Q: What surface does this antibody Fv cover on its target, a Clp protease N-terminal domain-containing protein from Nocardiopsis?

A: A largely helical patch with short loops, rich in acidic side chains and edged by arginines. All structures and binding effects here are computed, not measured.

Q: The target, possibly a single domain of the protein, is: MSDTAFTPRLQQAVARARRIAAEHGVTDDAGRPVVGTEHLFLAILDDGYAVPTQALEERHNVESLKEAVLRVMRTPEYRGRTPPA
The starting Fv is: VH: DVQLQESGPSLVKPSQTLSLTCSVTGDSDTRDKWSWIRKFPGNRLEYMGFVNYIGRAFYNPSLKSRISITRDTSKNQYYLDLNSVTTEDTATYYCANNKMDYWGQGTLVTVSA VL: DIVLTQSPATLSVTPGNSVSLSCRASQSIDLNLHWYQQKSHESPRLLIKYADRLVSGIPSRFSGSGSGTDFTLSINSVETEDFGMYFCQQSNTKLYTFGGGTKLEIK

The two are predicted to dock like this:
Amino acid sequence: MSDTAFTPRLQQAVARARRIAAEHGVTDDAGRPVVGTEHLFLAILDDGYAVPTQALEERHNVESLKEAVLRVMRTPEYRGRTPPA
Amino acid sequence: DVQLQESGPSLVKPSQTLSLTCSVTGDSDTRDKWSWIRKFPGNRLEYMGFVNYIGRAFYNPSLKSRISITRDTSKNQYYLDLNSVTTEDTATYYCANNKMDYWGQGTLVTVSA
Amino acid sequence: DIVLTQSPATLSVTPGNSVSLSCRASQSIDLNLHWYQQKSHESPRLLIKYADRLVSGIPSRFSGSGSGTDFTLSINSVETEDFGMYFCQQSNTKLYTFGGGTKLEIK
Repeated sequence: MSDTAFTPRLQQAVARARRIAAEHGVTDDAGRPVVGTEHLFLAILDDGYAVPTQALEERHNVESLKEAVLRVMRTPEYRGRTPPA
Repeated sequence: DVQLQESGPSLVKPSQTLSLTCSVTGDSDTRDKWSWIRKFPGNRLEYMGFVNYIGRAFYNPSLKSRISITRDTSKNQYYLDLNSVTTEDTATYYCANNKMDYWGQGTLVTVSA
Repeated sequence: DIVLTQSPATLSVTPGNSVSLSCRASQSIDLNLHWYQQKSHESPRLLIKYADRLVSGIPSRFSGSGSGTDFTLSINSVETEDFGMYFCQQSNTKLYTFGGGTKLEIK
């Protein structure tokens, strides 16, 4: 049953993704933060040790990648699509 | 609510190494990147590079053979070394955080024989 | 390198009037353009980030616009404290570059 484990790095990324989601006010019907792939991706980009972040930093400015995601999250289309859950 | 302060010599002779320290105080992000920027006479700004919180650095290619940016996390200090300086390296040197919304006060370094 | 060209080099204005400063990039930088003010003997001060986002604590008479290659900093009703140098800076790549600056001076 428990044949898949999270690394400590992934556990930290999930915890940070929850904080990011809370900061952006996305909640379900019970008022709990709803974590999407966008929040996890931002959390991963904040982690300089994460393999995806190291790979992207080779040819990109990671701060510009983060801003591109945040820009979508600020659109009315995104805010209207997040589940009221 | 971060404060940055550059320190080091104000006069360096040609061919020597320019060495500066950025001391960071206040409520800093432990995962931040720390940058060095210089301003030449005539108001031209040049980005020199950064060091990230895991100790990896990026350098402006025009400086790559001469520049080293390092950190000491226990002291919350960040260091610039620029080798083999010439009078063309005379500038005001700044350190700044990743977002570039906090800058040190700047330190003028004159390279003169 | 991405070259940022600022114009005009010098802009003379009477306090109370409004001005616009131009920054043009040699290639598209999307919205990755930032504006700084630098007064004599001071460090640069970030005014606008990502083309149009006003930094907390900056007066609302400052605003930014543009995308791609053509960007504008606007100052509505210039005050005497606004005189100084203005620089644009791009963060589209890790090698940040700055414009040559516009000097805003009293007419």
How are variants compared?

A: Each is built on the reference, the best design so far, and judged against it. Antibody residues are marked heavy or light and numbered sequentially along each chain; unmarked residues are the target's.

Q: What does light N92S, in CDR-L3, do?

A: Predicted affinity is essentially unchanged. Asparagine and serine both only graze N61 and S64, so there seems little to lose by shortening this side chain.

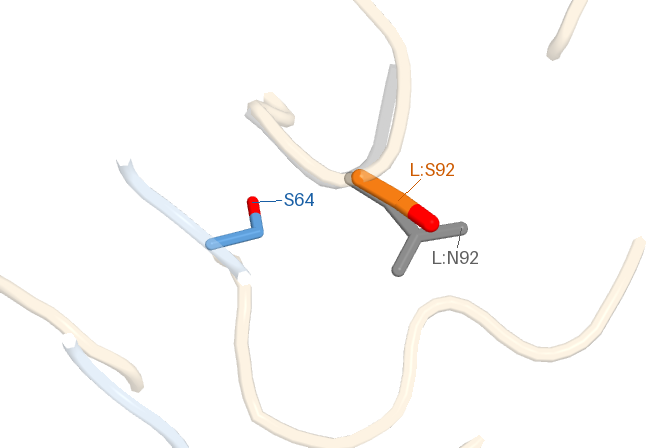
Light N92S beside target S64, with the old side chain gray, the new one orange and target residues blue. Each close-up shows one of several predicted models, with close polar atoms joined by dashes; the text counts only contacts that most of the models share.

Q: And light N32K/R53L/N92S?

A: It ranks far lower, with no reliable binding pose. In the reference, light N32 brushes S64, while light R53 in CDR-L2 forms a salt bridge with E67 and lies against the like-charged R74. Leucine cannot make that bridge. Since light N92S is neutral alone, suspicion falls on the other two substitutions.

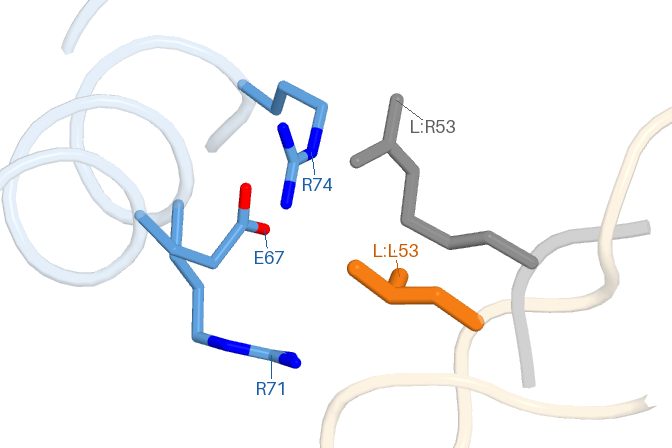
Light R53L with target E67, R71 and R74.

Q: What about heavy N52S/Y53S/R56G, in CDR-H2?

A: The modelled interaction is about as strong as before. Heavy N52 only skims E57 to begin with, but heavy Y53 gives up hydrogen bonds to D47 and the G48 backbone, plus packing against G48 and Y49. Heavy R56 loses its bond to Q54. None of the small replacements keeps a steady contact, so the contacts do not explain the tolerance.

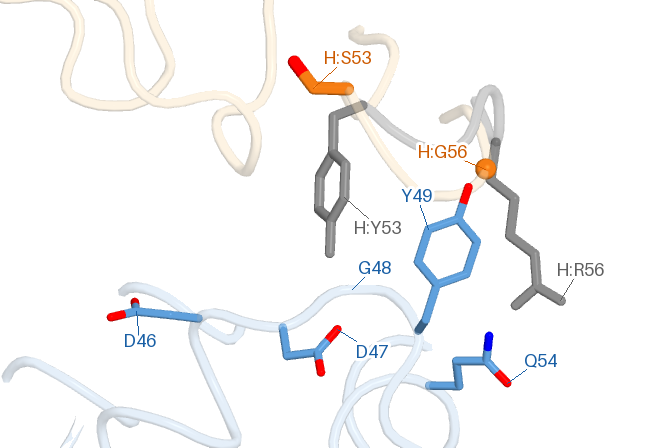
Heavy Y53S/R56G with target D46, D47, G48, Y49 and Q54.

Q: How does light N32S/T93D/Y96W fare?

A: It brings a large predicted loss, and the Fv cannot be placed with confidence. The original residues make only glancing contact, light N32 with S64 and light T93 and Y96 with N61. An added acid or a bulkier ring may fit poorly there, but no single cause can be identified.

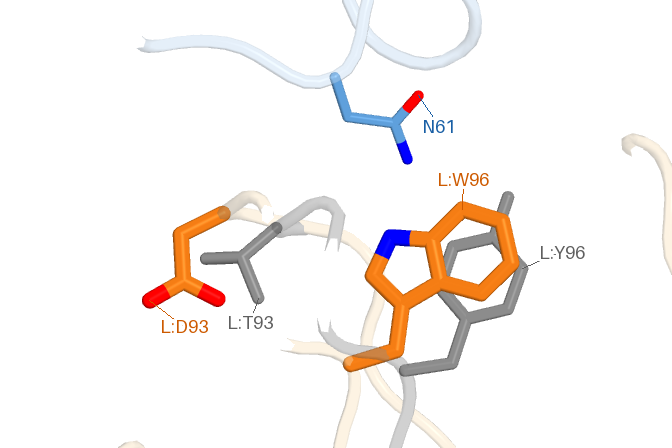
Light T93D/Y96W with target N61.

Q: And heavy R56W/light N32R/light K94N?

A: Predicted affinity falls sharply, and no dependable pose emerges. In the reference, heavy R56 hydrogen-bonds to Q54, light N32 sits by S64, and light K94 in CDR-L3 bonds to the E57 backbone while lying along H60 and N61. Asparagine lacks lysine's reach and charge, though any of the substitutions could be responsible.

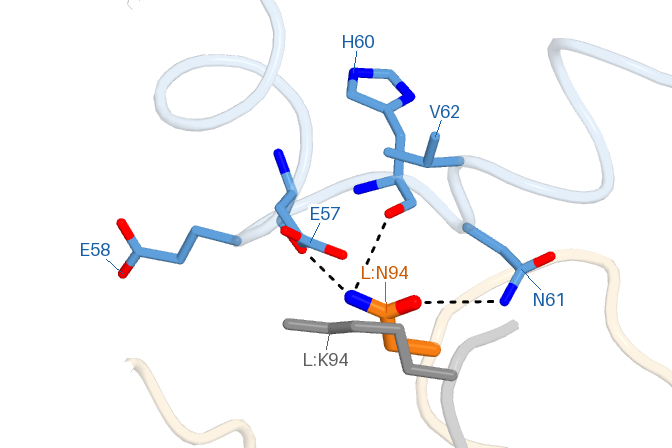
Light K94N with target E57, E58, H60, N61 and V62.

Q: What happens with light S91R, in CDR-L3?

A: The variant ranks about level. This position hydrogen-bonds to N61 and S64 through its backbone, which arginine can do as well as serine. Elsewhere, light K94 gains packing against E57, while heavy N98 in CDR-H3 loses its hydrogen bond and packing with E63.

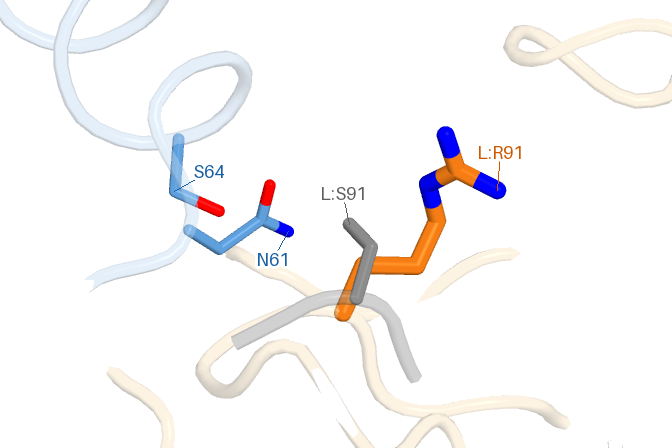
Light S91R with target N61 and S64.

Q: And heavy R31Y, in CDR-H1?

A: There is no clear predicted gain or loss. Arginine's hydrogen bond to the D46 backbone gives way to a ring resting against R16, D46 and D47. Heavy K33, already paired with E57, adds a salt bridge to E63 as heavy N98 lets go of it. These exchanges appear to balance.

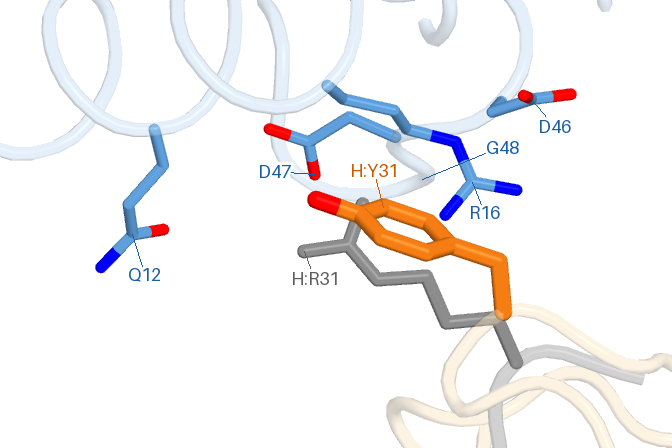
Heavy R31Y with target Q12, R16, D46, D47 and G48.

Q: What about heavy R31E?

A: The modelled interaction gets weaker. Glutamate loses the bond to the D46 backbone and finds no lasting contact in return. Tyrosine is tolerated, so positive charge is not required; more likely, an acid is unwelcome beside D46 and D47.

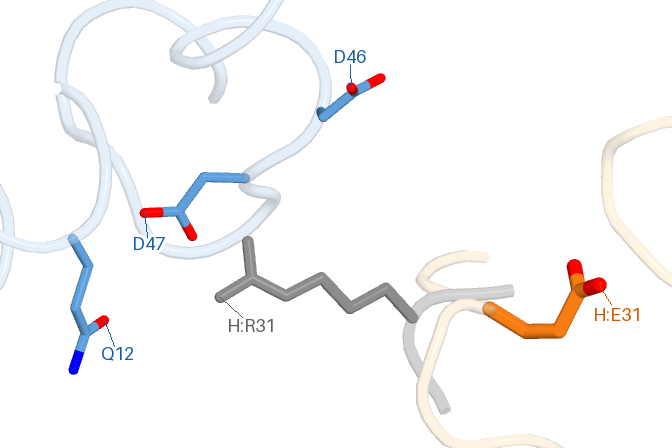
Heavy R31E with target Q12, D46 and D47.

Q: How does heavy Y53N/light N32H/light R53Y compare?

A: Predicted affinity is lower. Heavy N53 keeps the bond to the G48 backbone but loses the D47 bond and the ring's packing. Light H32 presses closer to S64, while light Y53 abandons E67 and R74. Heavy F50 gains contact with E57, and heavy N98 loses E63. An earlier variant tolerates losing the heavy Y53 ring, which suggests, without proving, a light-chain cause.

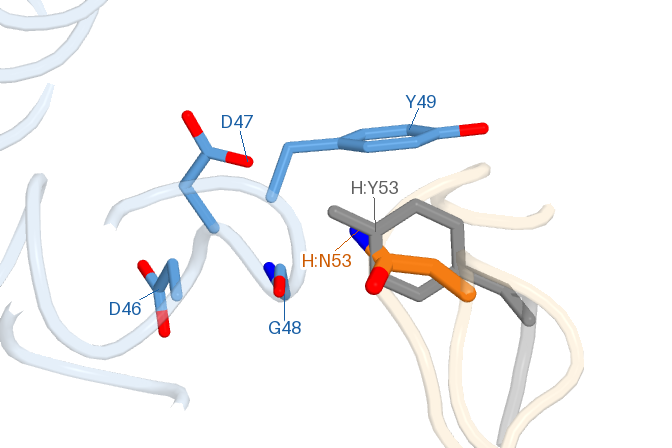
Heavy Y53N with target D46, D47, G48 and Y49.

Q: And light S91D?

A: This one ranks lower. The backbone bond to N61 survives, but the one to S64 goes. Serine and arginine both keep it, so the negative charge may be unsettling the loop against this acidic surface.

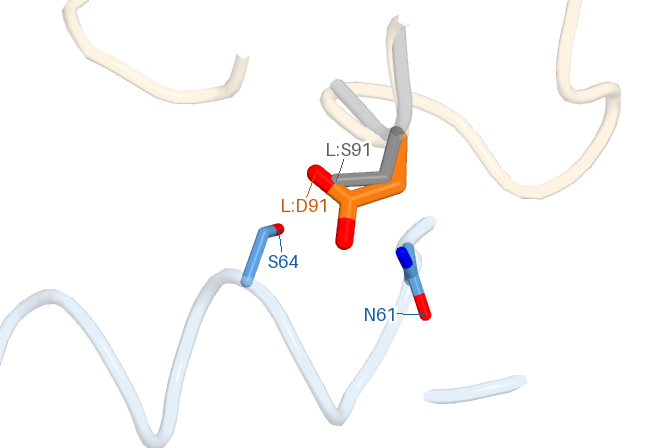
Light S91D with target N61 and S64.

Q: What does light N92H do?

A: Predicted affinity holds steady. Like asparagine and serine, histidine hardly reaches N61 and S64, consistent with a permissive position. The starting design is still the reference.

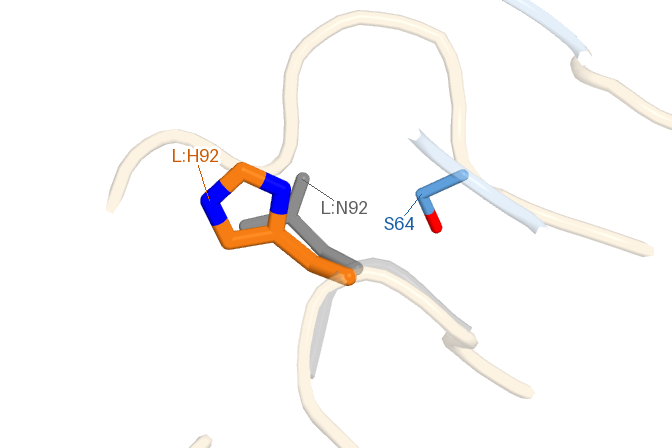
Light N92H with target S64.

Q: And heavy I54P, in CDR-H2?

A: Predicted affinity rises, and this variant becomes the reference. Proline lies against G48 and Y49 just as isoleucine does, but its neighbours change. Heavy N52 gains a hydrogen bond to E57, and heavy R56 gains a salt bridge to E57 and a bond to the G48 backbone. Heavy Y53 gives up G48. Proline restricts the backbone, so it may hold the loop in a shape that presents these polar groups better.

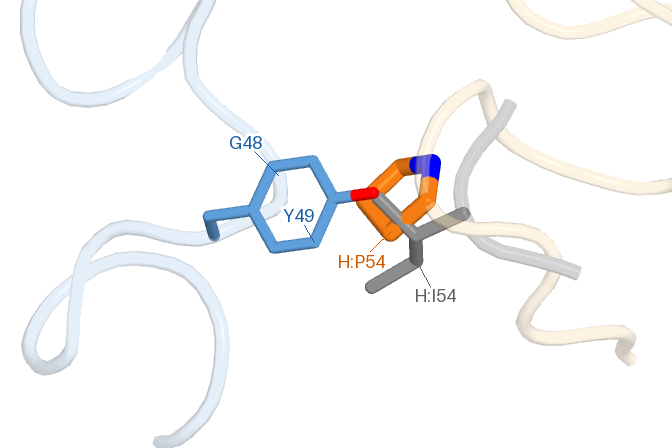
Heavy I54P with target G48 and Y49.

Q: What about heavy Y53F?

A: The ranking hardly moves. Either ring sits against Y49, so the hydroxyl appears dispensable in this loop. Heavy R31 loses a salt bridge it makes with D47 in the new reference, at no evident cost.

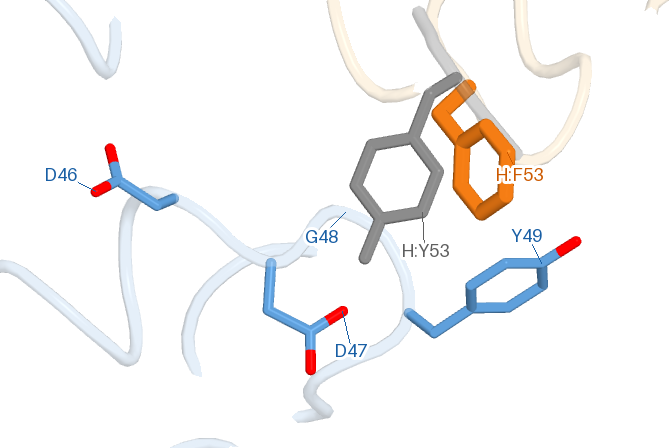
Heavy Y53F with target D46, D47, G48 and Y49.

Q: And heavy R56F?

A: The result is a predicted loss. Arginine bonds to the G48 backbone, lies along Q54 and pairs with E57; phenylalanine merely grazes Q54. Hydrogen bonds from heavy N52 to E57 and light Y96 to N61 also disappear. Glycine is tolerated here in an earlier combination, so arginine may matter more once the proline is present, or a bulky ring may itself be disruptive.

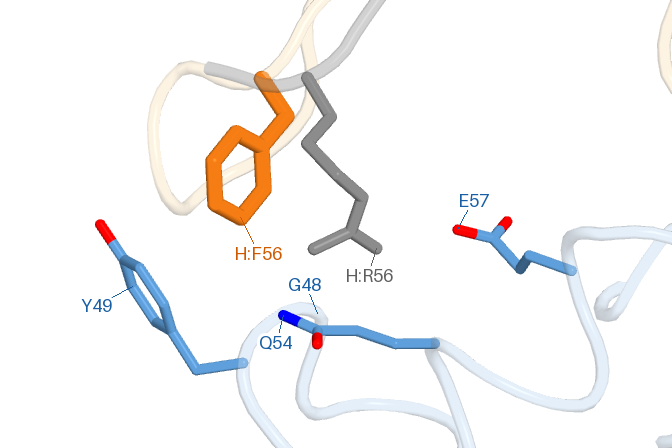
Heavy R56F with target G48, Y49, Q54 and E57.

Q: How does light K94E fare?

A: Predicted affinity falls. In this reference, lysine bonds to the backbones of E57 and E58 and rests against E57, H60 and N61. Glutamate cannot donate those bonds, keeps only the N61 packing and brings a like charge close to E57. Heavy R56 also loses its G48 bond and Q54 packing, suggesting that the disturbance spreads across chains.

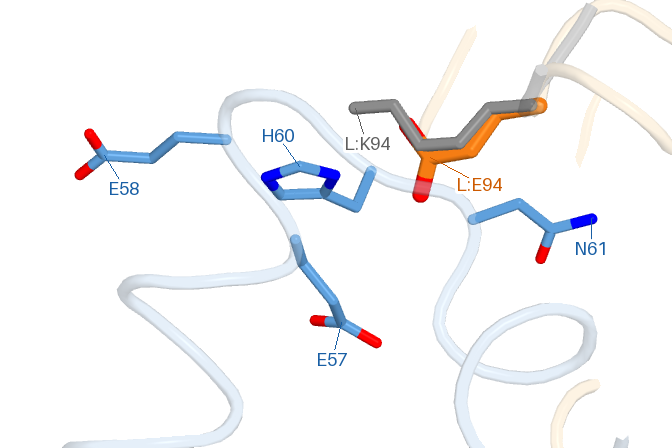
Light K94E with target E57, E58, H60 and N61.

Q: What about heavy P54D/heavy R56Y/light N32F?

A: The modelled interaction gets much weaker, leaving the pose uncertain. The substitutions remove the proline against G48 and Y49, the arginine serving G48, Q54 and E57, and the asparagine that now hydrogen-bonds to S64. An acid and aromatic rings are plausibly poor stand-ins, but their separate effects are unknown.

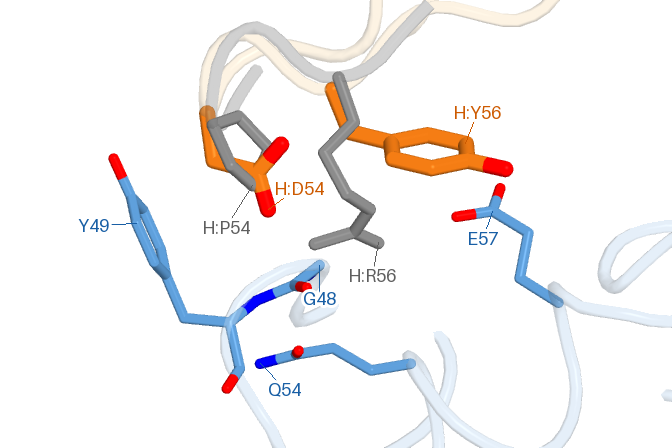
Heavy P54D/R56Y, laid onto the reference pose, with target G48, Y49, Q54 and E57.

Q: And heavy F50L/N52L/P54K?

A: Predicted affinity stays about the same. Heavy L50 loses phenylalanine's contact with E57, and heavy L52 touches E57 without asparagine's hydrogen bond. Heavy K54 leaves G48, keeps Y49 and bonds to Q54. Heavy R56 drops G48 and Q54 and shifts its salt bridge from E57 to E58, while heavy Y53 meets G48 and heavy F58 meets E58. The loop seems to have another, comparable arrangement.

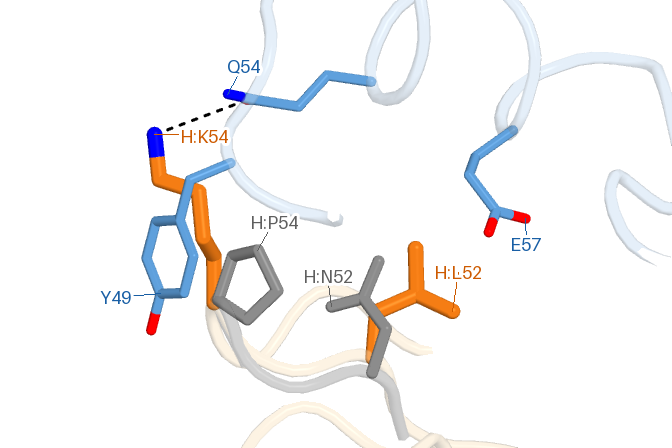
Heavy N52L/P54K with target Y49, Q54 and E57, the old binder laid onto the new pose.

Q: What does heavy N98I/heavy M100L/light R53Q do?

A: It ranks higher and becomes the reference. In CDR-H3, heavy I98 keeps the packing against E63 without the hydrogen bond, and heavy K33 gains a salt bridge to that glutamate. Heavy position 100 has no steady target contact with either residue. Light Q53 replaces the E67 salt bridge with a hydrogen bond and removes the positive charge beside R74, plausibly easing repulsion. The heavy R56 bridge to E57 and light Y96 bond to N61 are lost. No substitution can be credited alone.

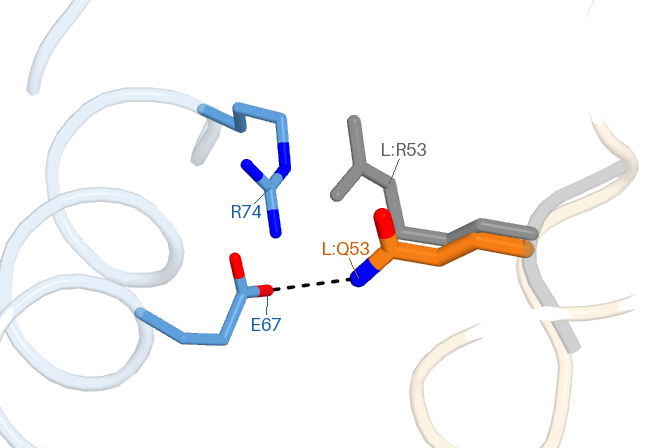
Light R53Q with target E67 and R74.

Q: Which design is best overall?

A: The one carrying heavy I54P/N98I/M100L and light R53Q. Its predicted affinity is far higher than the starting design's, and its interface is modelled with confidence.

Its sequence is: VH: DVQLQESGPSLVKPSQTLSLTCSVTGDSDTRDKWSWIRKFPGNRLEYMGFVNYPGRAFYNPSLKSRISITRDTSKNQYYLDLNSVTTEDTATYYCANIKLDYWGQGTLVTVSA VL: DIVLTQSPATLSVTPGNSVSLSCRASQSIDLNLHWYQQKSHESPRLLIKYADQLVSGIPSRFSGSGSGTDFTLSINSVETEDFGMYFCQQSNTKLYTFGGGTKLEIK

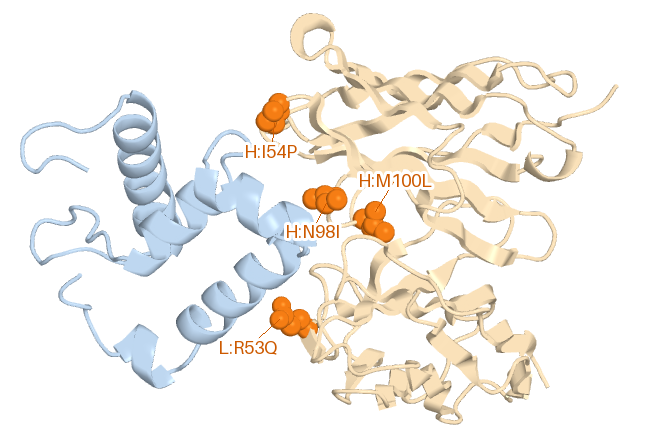
The final complex, target pale blue and binder pale orange, with side chains that differ from the start as orange spheres.

Q: What does this target want from a binder?

A: The predictions favor positive charges and hydrogen-bond donors around its acidic centre: heavy K33 bridging E57 and E63, and light K94 reaching the E57 and E58 backbones. In CDR-H2, they favor proline at heavy 54 against G48 and Y49, with heavy N52 bonding to E57 and heavy R56 to G48, although a rearranged loop with lysine at heavy 54 does about as well.

On the light side, the best design uses the S91 backbone to hold N61 and S64, and glutamine at 53 to bond to E67 without bringing a charge near R74. Packing comes from light Y50 against E67, light L31 against R71 and heavy I98 against E63. Light 92 and heavy 53 leave room for variation.

The predictions disfavor acids at heavy 31, light 91 and light 94, and phenylalanine at heavy 56. Light N32, which bonds to S64, is prudent to keep: every variant replacing it ranks lower, though always with other substitutions alongside.